Biochemist: The target is the tRNA threonylcarbamoyladenosine biosynthesis protein TsaE from Hyphomicrobiales: MARESLFLDTPEATDALGRSLAQRLRPGALVLLSGELGAGKSALARALIRALMDDPGLEVPSPSFSLVQPYRGENRAILHADLYRLGHEAEMDELGLFDDPDAIRLVEWPERAPSLLDLADLAIRLDIPPGGAGRTATLDWAD

The starting antibody Fv, numbered sequentially along each chain, is: VH: QVQLVQSGAEVKKPGASVKVSCKAFGYTRTIGVIHWVRQAPGQGLEWVGWIFPALDITNYAQKFQGRVTMTRDTSISTAYMELSRLRSDDTAVYYCARRRGGPLYLGIWGQGTMVTVSS VL: DIQMTQSPSSVSASVGDRVTIACRASESVSNYLNWYQQRPGKAPQLLIYAASKLASGVPSRFSGSGSGTDFTLTINSLQPEDFATYYCQQSSGPTGTFGGGTKLEIK

Computed backbone of the complex, before any changes:
Amino acid sequence: MARESLFLDTPEATDALGRSLAQRLRPGALVLLSGELGAGKSALARALIRALMDDPGLEVPSPSFSLVQPYRGENRAILHADLYRLGHEAEMDELGLFDDPDAIRLVEWPERAPSLLDLADLAIRLDIPPGGAGRTATLDWAD
Amino acid sequence: QVQLVQSGAEVKKPGASVKVSCKAFGYTRTIGVIHWVRQAPGQGLEWVGWIFPALDITNYAQKFQGRVTMTRDTSISTAYMELSRLRSDDTAVYYCARRRGGPLYLGIWGQGTMVTVSS
Amino acid sequence: DIQMTQSPSSVSASVGDRVTIACRASESVSNYLNWYQQRPGKAPQLLIYAASKLASGVPSRFSGSGSGTDFTLTINSLQPEDFATYYCQQSSGPTGTFGGGTKLEIK
């Protein structure tokens, strides 16, 4: 049982998914996030990171310039990465994604680093259904 | 005991399409990149592209853009490669392959599917 | 797509010989360079990954070197089972292109 599909009909549903994932993810998890523009990736990333940090007001900016934005809390480390600008796998080594074996890693544009695709513990695809109402989240868990 | 098993050989006429399947068995994860590589008789290996089934992400070699489509059915652990508008120089053995964890190399290969395009 | 150029395209050699095969990338691939062996009628099998690391079960007579754009596979003291075709492959970016291959034939 590795695949789940969820319909997210409100922003509150996205927040609830973020909280649910925060309870299910283990230290060191690699989470891949994909979806088209406007499919809710930023909202889900924010919800998940806020839940993991136990801080509902936390600012979660895009890691557009640094490629990686770290978060630290009580016995918890999170790395939020956006690999859109990654040129080569060697550049990924400099990002330190695996320096802390216990960090939970949320990675957007994972196809820029194909080695990560095979290491994923969870892959999440967000889609805009026909008609544009709500969002579909498809979750594939590693066995 | 992880293995990739491909569909059987196909004979096609120019202009047709072919769809080759690649089913994973054993302890294969549902998450994993499937590469497609072909080899014309007496020729070298040619990378066609890859699909990441979990996210339905594909990447095709420039040569095949517009003629190849890679799809999947994750419920049966199967990837597909469809090549359209076949011509005689598409005659080749088509392999699916995937990484065996860790470094970026193709450690697990299917047995190959011979596709023959002849008039 | 990154182009990979192998040389020579073929080599004739005897059992016990030392053979060197070159692979050049059109742009830097760092150490993300793999070598495969293919025997006739068989799927390719991994020999070397990360430019220089031997895959499990590969004899120590095989070695790889290089980084960036220039890479070498060396086979010391050829054995009868080493007569096959060898391919390099880059894996540094979103594609996975192969070199043209080097056929190693018995002299």

Structural biologist: Every structure and outcome here is a computed prediction, not a measurement.

Biochemist: The first candidate combines heavy-chain F52P with light-chain S91K. The phenylalanine rests against target L32, L117 and A123, while the serine grazes E89. Do the swaps strengthen, weaken or preserve binding?

Structural biologist: They weaken it greatly, by this estimate. No reliable pose emerges. Losing the ring probably uncovers a hydrophobic patch, though either swap could be responsible.

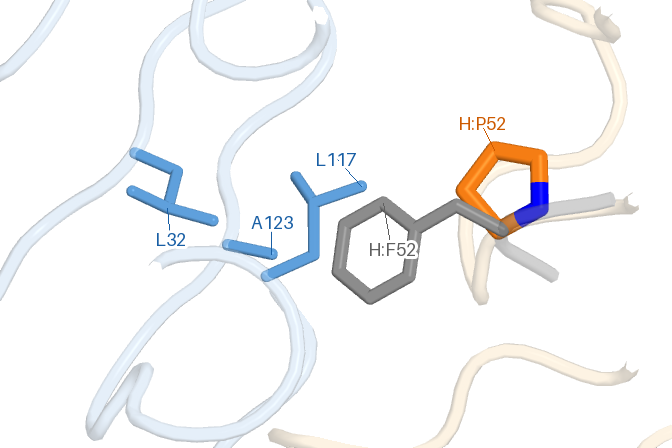
Heavy-chain F52P overlaid on the earlier pose, with the old side chain gray, the new one orange, and target L32, L117 and A123 blue. Here and below, any dashes link polar atoms that lie close in one sampled model; the text follows the consensus of the predictions, so the two can differ.

Biochemist: Heavy-chain V33 contacts target L117 and hydrogen-bonds through its backbone to D118. Light-chain Y32 touches target A90 and hydrogen-bonds to D93. Does heavy-chain V33P with light-chain Y32Q compromise recognition?

Structural biologist: Yes, predicted recognition suffers, and the pose is uncertain. Proline lacks a backbone hydrogen donor and glutamine lacks a ring, so both may contribute.

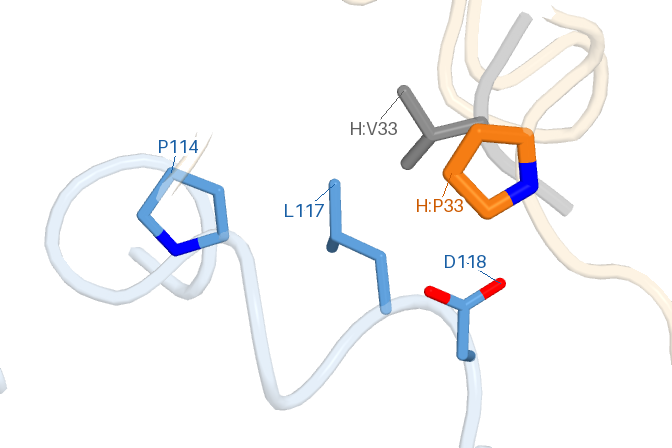
Heavy-chain V33P beside target P114, L117 and D118.

Biochemist: Light-chain S92 only brushes target H88 and E89. How would you sort S92N: stronger binder, weaker binder or no change?

Structural biologist: A stronger binder, as modelled, so it becomes the parent sequence. Asparagine hydrogen-bonds to the backbone of target A90, and its own backbone pairs with that of E89. Light-chain Y32 also gains packing against target D93. The longer polar side chain probably reaches a partner serine cannot.

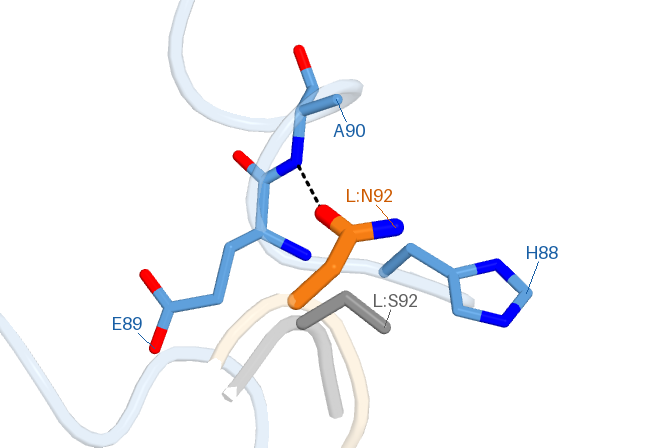
Light-chain S92N beside target H88, E89 and A90.

Biochemist: Heavy-chain V33 now sits against target L117 and D118, keeping its backbone hydrogen bond. Could V33H boost affinity?

Structural biologist: No, predicted binding drops sharply, with no dependable pose. Histidine may be too bulky and polar where the backbone approaches the target so closely.

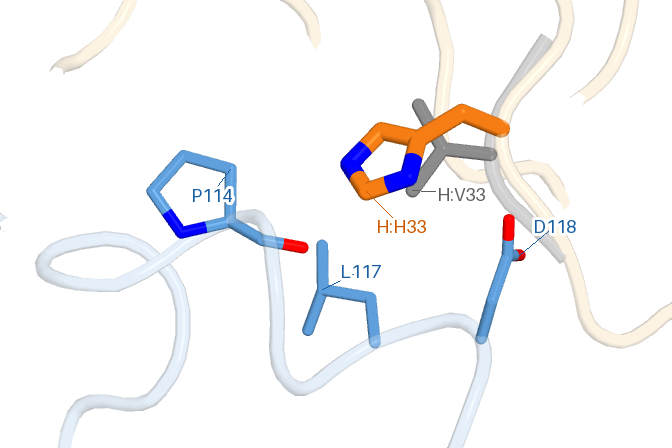
Heavy-chain V33H beside target P114, L117 and D118.

Biochemist: Next is heavy-chain G32E/W50I. The glycine skims target D118, and the tryptophan covers E111, P114 and L117. Will the target be bound less tightly?

Structural biologist: Yes, far less tightly in the prediction, and the new contacts are unresolved. Isoleucine may cover too little surface, glutamate may repel target D118, or both.

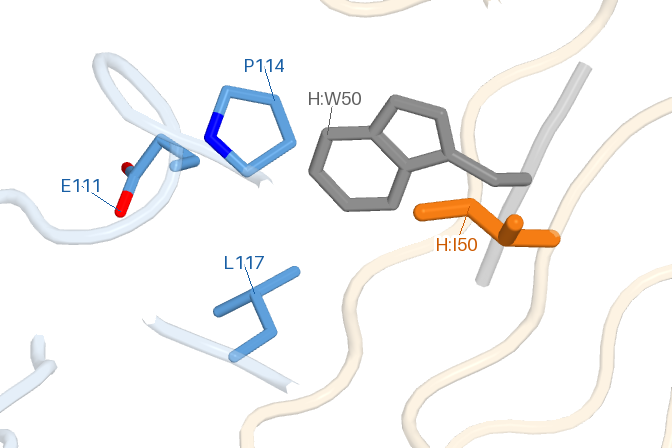
Heavy-chain W50I beside target E111, P114 and L117.

Biochemist: Heavy-chain T28 grazes target D143, and light-chain E27 hydrogen-bonds to target H88. What is your estimate for heavy-chain T28N with light-chain E27T?

Structural biologist: Predicted binding is roughly preserved, and the parent sequence stays. Neither new residue holds a contact, and heavy-chain R29 loses its hydrogen bond to the backbone of target A120. These bonds apparently contribute little.

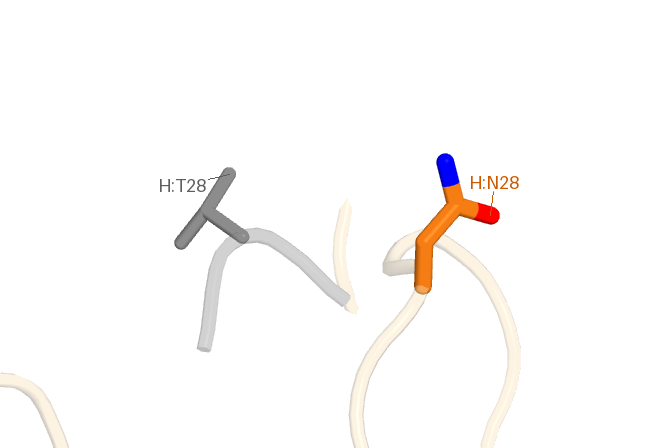
Heavy-chain T28N, with the earlier binder overlaid on the new pose.

Biochemist: Heavy-chain A54 and I57 lie against target D140 and E111, respectively. Does A54P/I57L compromise recognition?

Structural biologist: No, modelled recognition improves, and both swaps carry forward. Each position keeps its partner. Heavy-chain L55 gains contact with target L32 but loses a backbone hydrogen bond to R125, and heavy-chain T74 loses packing against target R3. Proline may stiffen the loop, or leucine may fit better.

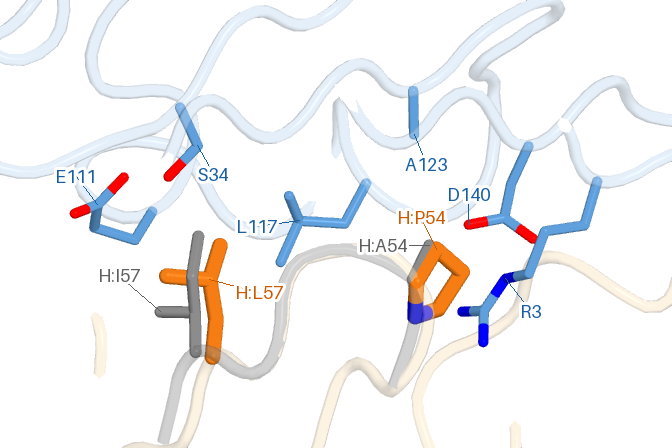
Heavy-chain A54P/I57L among target R3, S34, E111, L117, A123 and D140.

Biochemist: Light-chain G96 has no lasting target contact. Is G96F stronger, weaker or unchanged?

Structural biologist: Much stronger, as predicted, and it joins the parent sequence. The ring settles against target P114, probably filling an empty space with nonpolar surface. The backbone pairing with target E89 shifts from light-chain N92 to G93, light-chain I2 meets target H88, and heavy-chain L55 regains its bond to target R125.

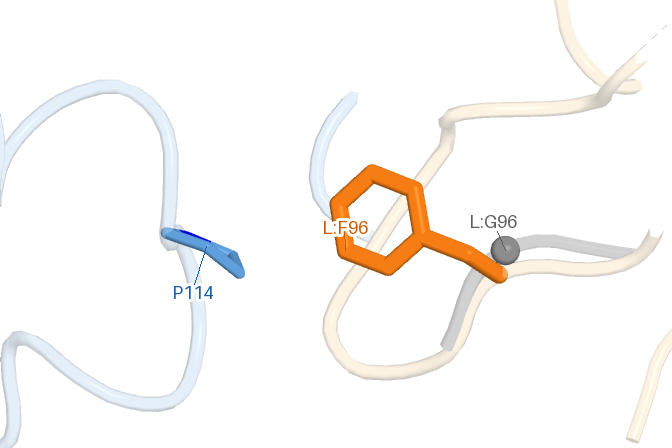
Light-chain G96F beside target P114.

Biochemist: With heavy-chain L57 against target E111 and light-chain F96 against target P114, could heavy-chain L57D plus light-chain F96Y boost binding?

Structural biologist: No, expected binding falls steeply. Aspartate still touches target E111, bringing negative charges together, while tyrosine only skims target E89 and P114. Repulsion and a poorly accommodated hydroxyl are both plausible causes.

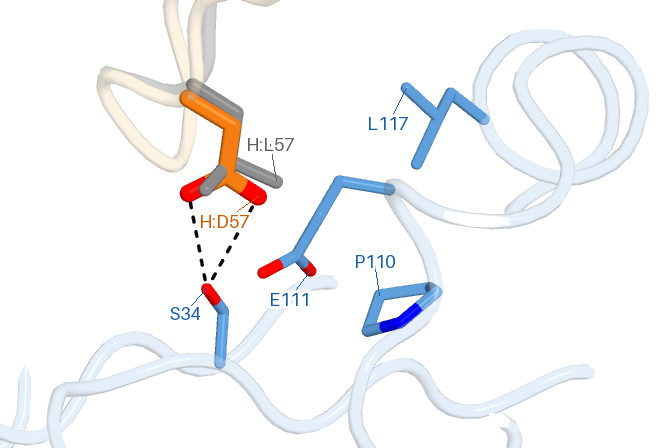
Heavy-chain L57D beside target S34, P110, E111 and L117.

Biochemist: Heavy-chain T28 still brushes target D143. Will T28S loosen binding?

Structural biologist: No, it is predicted to be about equally tight, and the swap is not kept. Serine makes no persistent contact, suggesting that this position is peripheral.

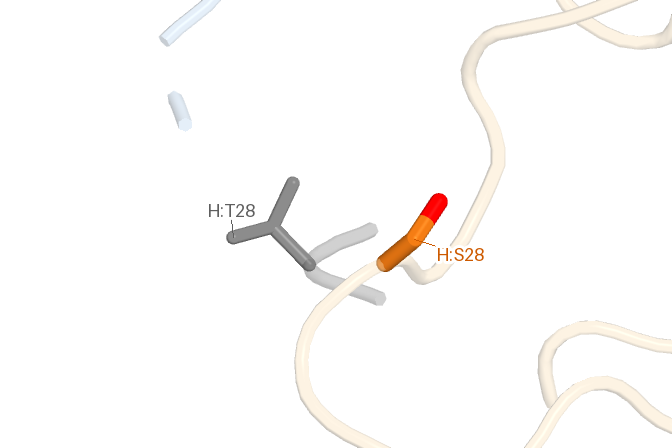
Heavy-chain T28S, with the earlier binder overlaid on the new pose.

Biochemist: Neither heavy-chain P103 nor Y105 steadily touches the target. Does P103E/Y105G strengthen, weaken or preserve binding?

Structural biologist: It strengthens binding, by this estimate, and becomes the parent sequence. Neither new residue engages the target, so their own contacts do not explain the gain. Elsewhere, heavy-chain R29 gains a salt bridge to target D121 and a backbone pairing with D143, while light-chain G93 adds a hydrogen bond to target E89. The effect may be indirect.

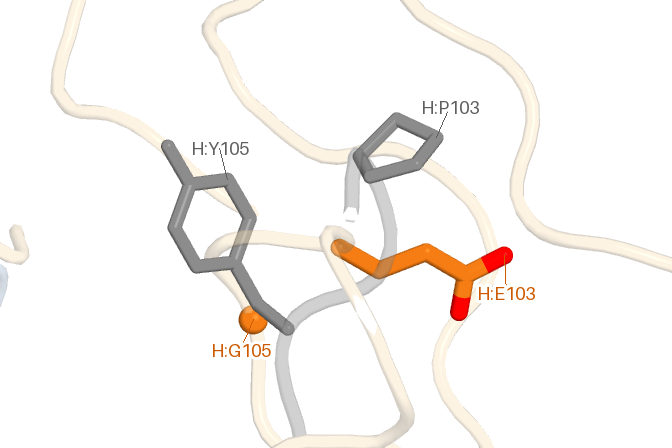
Heavy-chain P103E/Y105G, with no target residue near enough to draw.

Biochemist: Heavy-chain F52 contacts target L32 and L117. Heavy-chain R99 forms a salt bridge with target D118 and hydrogen-bonds to the S115 backbone. Does F52L/R99S compromise recognition?

Structural biologist: Yes, computed recognition is poorer. Leucine retains only target L117, and serine hardly reaches D118. Heavy-chain R29 and T30 also change partners. Reduced hydrophobic coverage and lost charge pairing could each matter.

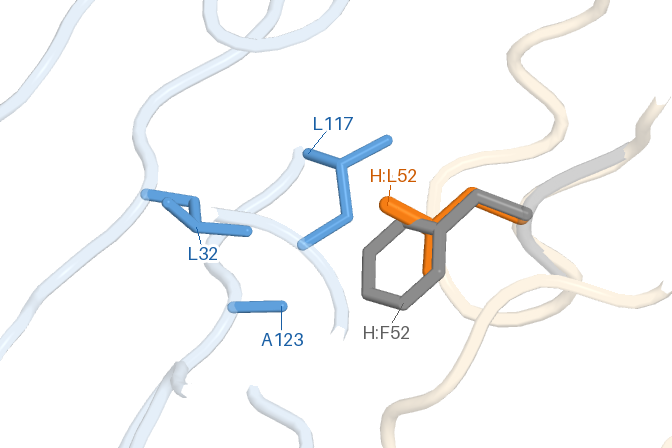
Heavy-chain F52L beside target L32, L117 and A123.

Biochemist: Heavy-chain Y27 grazes target D143, and heavy-chain L104 currently has no stable contact. Where does Y27K/L104S fall: stronger, weaker or no change?

Structural biologist: Essentially no predicted change, so the parent sequence stands. Neither replacement holds onto the target, and heavy-chain L55 loses its bond to target R125. Both swapped positions seem tolerant.

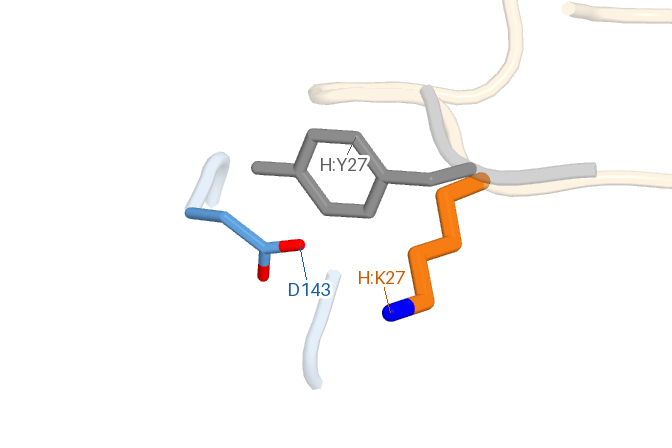
Heavy-chain Y27K beside target D143.

Biochemist: Light-chain G93 hydrogen-bonds through its backbone to target H88 and E89. Could G93D boost affinity?

Structural biologist: No, it is expected to reduce binding. Aspartate leans on target H88 without those bonds, and heavy-chain R29 loses its salt bridge as contacts shift elsewhere. Glycine probably permits a backbone shape that aspartate disfavors, and target E89 may repel the added charge.

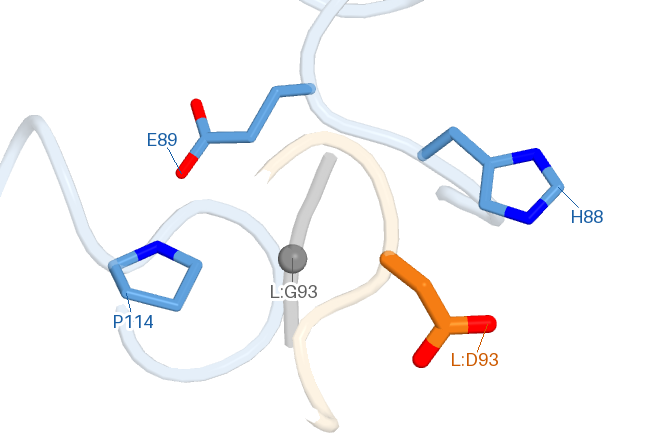
Light-chain G93D beside target H88, E89 and P114.

Biochemist: Light-chain Y32 lies across target E89, A90 and D93, hydrogen-bonding to D93. Will the target be held less tightly after Y32G?

Structural biologist: Yes, less tightly in the model. Glycine keeps none of those contacts, and a new one between light-chain P94 and target R112 apparently cannot make up for the ring and hydroxyl.

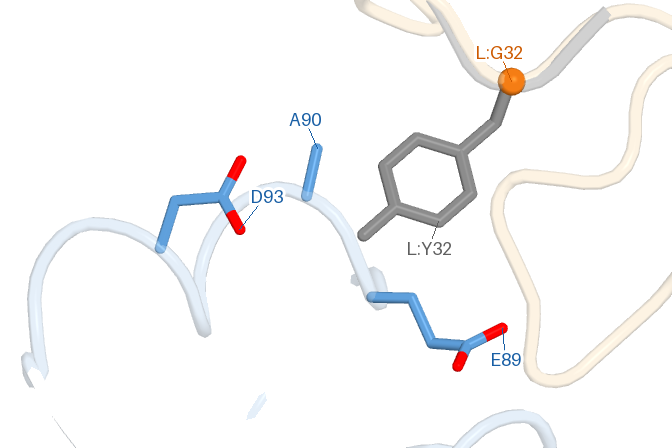
Light-chain Y32G beside target E89, A90 and D93.

Biochemist: Which candidate comes out best overall?

Structural biologist: The one carrying heavy-chain A54P/I57L/P103E/Y105G and light-chain S92N/G96F. It is predicted to bind far better than the start, with a confidently modelled interface: VH: QVQLVQSGAEVKKPGASVKVSCKAFGYTRTIGVIHWVRQAPGQGLEWVGWIFPPLDLTNYAQKFQGRVTMTRDTSISTAYMELSRLRSDDTAVYYCARRRGGELGLGIWGQGTMVTVSS VL: DIQMTQSPSSVSASVGDRVTIACRASESVSNYLNWYQQRPGKAPQLLIYAASKLASGVPSRFSGSGSGTDFTLTINSLQPEDFATYYCQQSNGPTFTFGGGTKLEIK

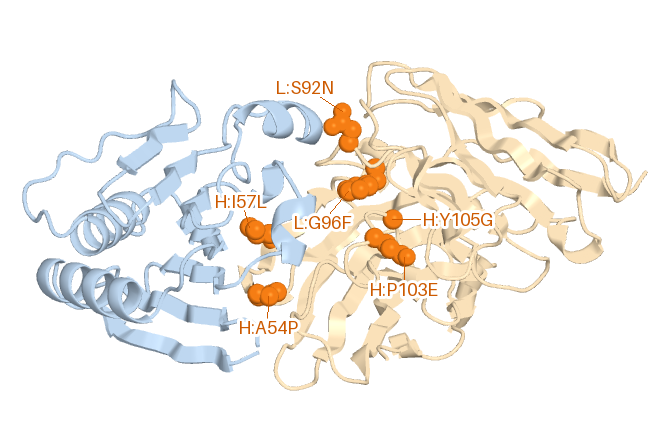
The final complex, with the target pale blue, the binder pale orange and side chains that differ from the start as orange spheres.

Biochemist: What does this target want from a binder?

Structural biologist: The predictions favor hydrophobic coverage of target L32, P114 and L117, supplied by aromatic heavy-chain W50 and F52, aliphatic heavy-chain V33 and L55, and the ring of light-chain F96. Nonpolar heavy-chain P54 and L57 suit the border of that patch.

Around it, they favor polar partners: heavy-chain R29 and R99 for target D121 and D118, light-chain Y32 for target D93, and light-chain N92 with flexible G93 for target H88 through A90. Heavy-chain E103 and G105 are favored as a pair, without direct contact.

They argue against bulk at heavy-chain 33, aspartate at light-chain 93 and stripping the side chain from light-chain 32. Paired swaps also caution, less conclusively, against losing the heavy-chain aromatics at 50 and 52 or the arginine at 99, adding a hydroxyl at light-chain 96, and placing acids beside target E111 or D118.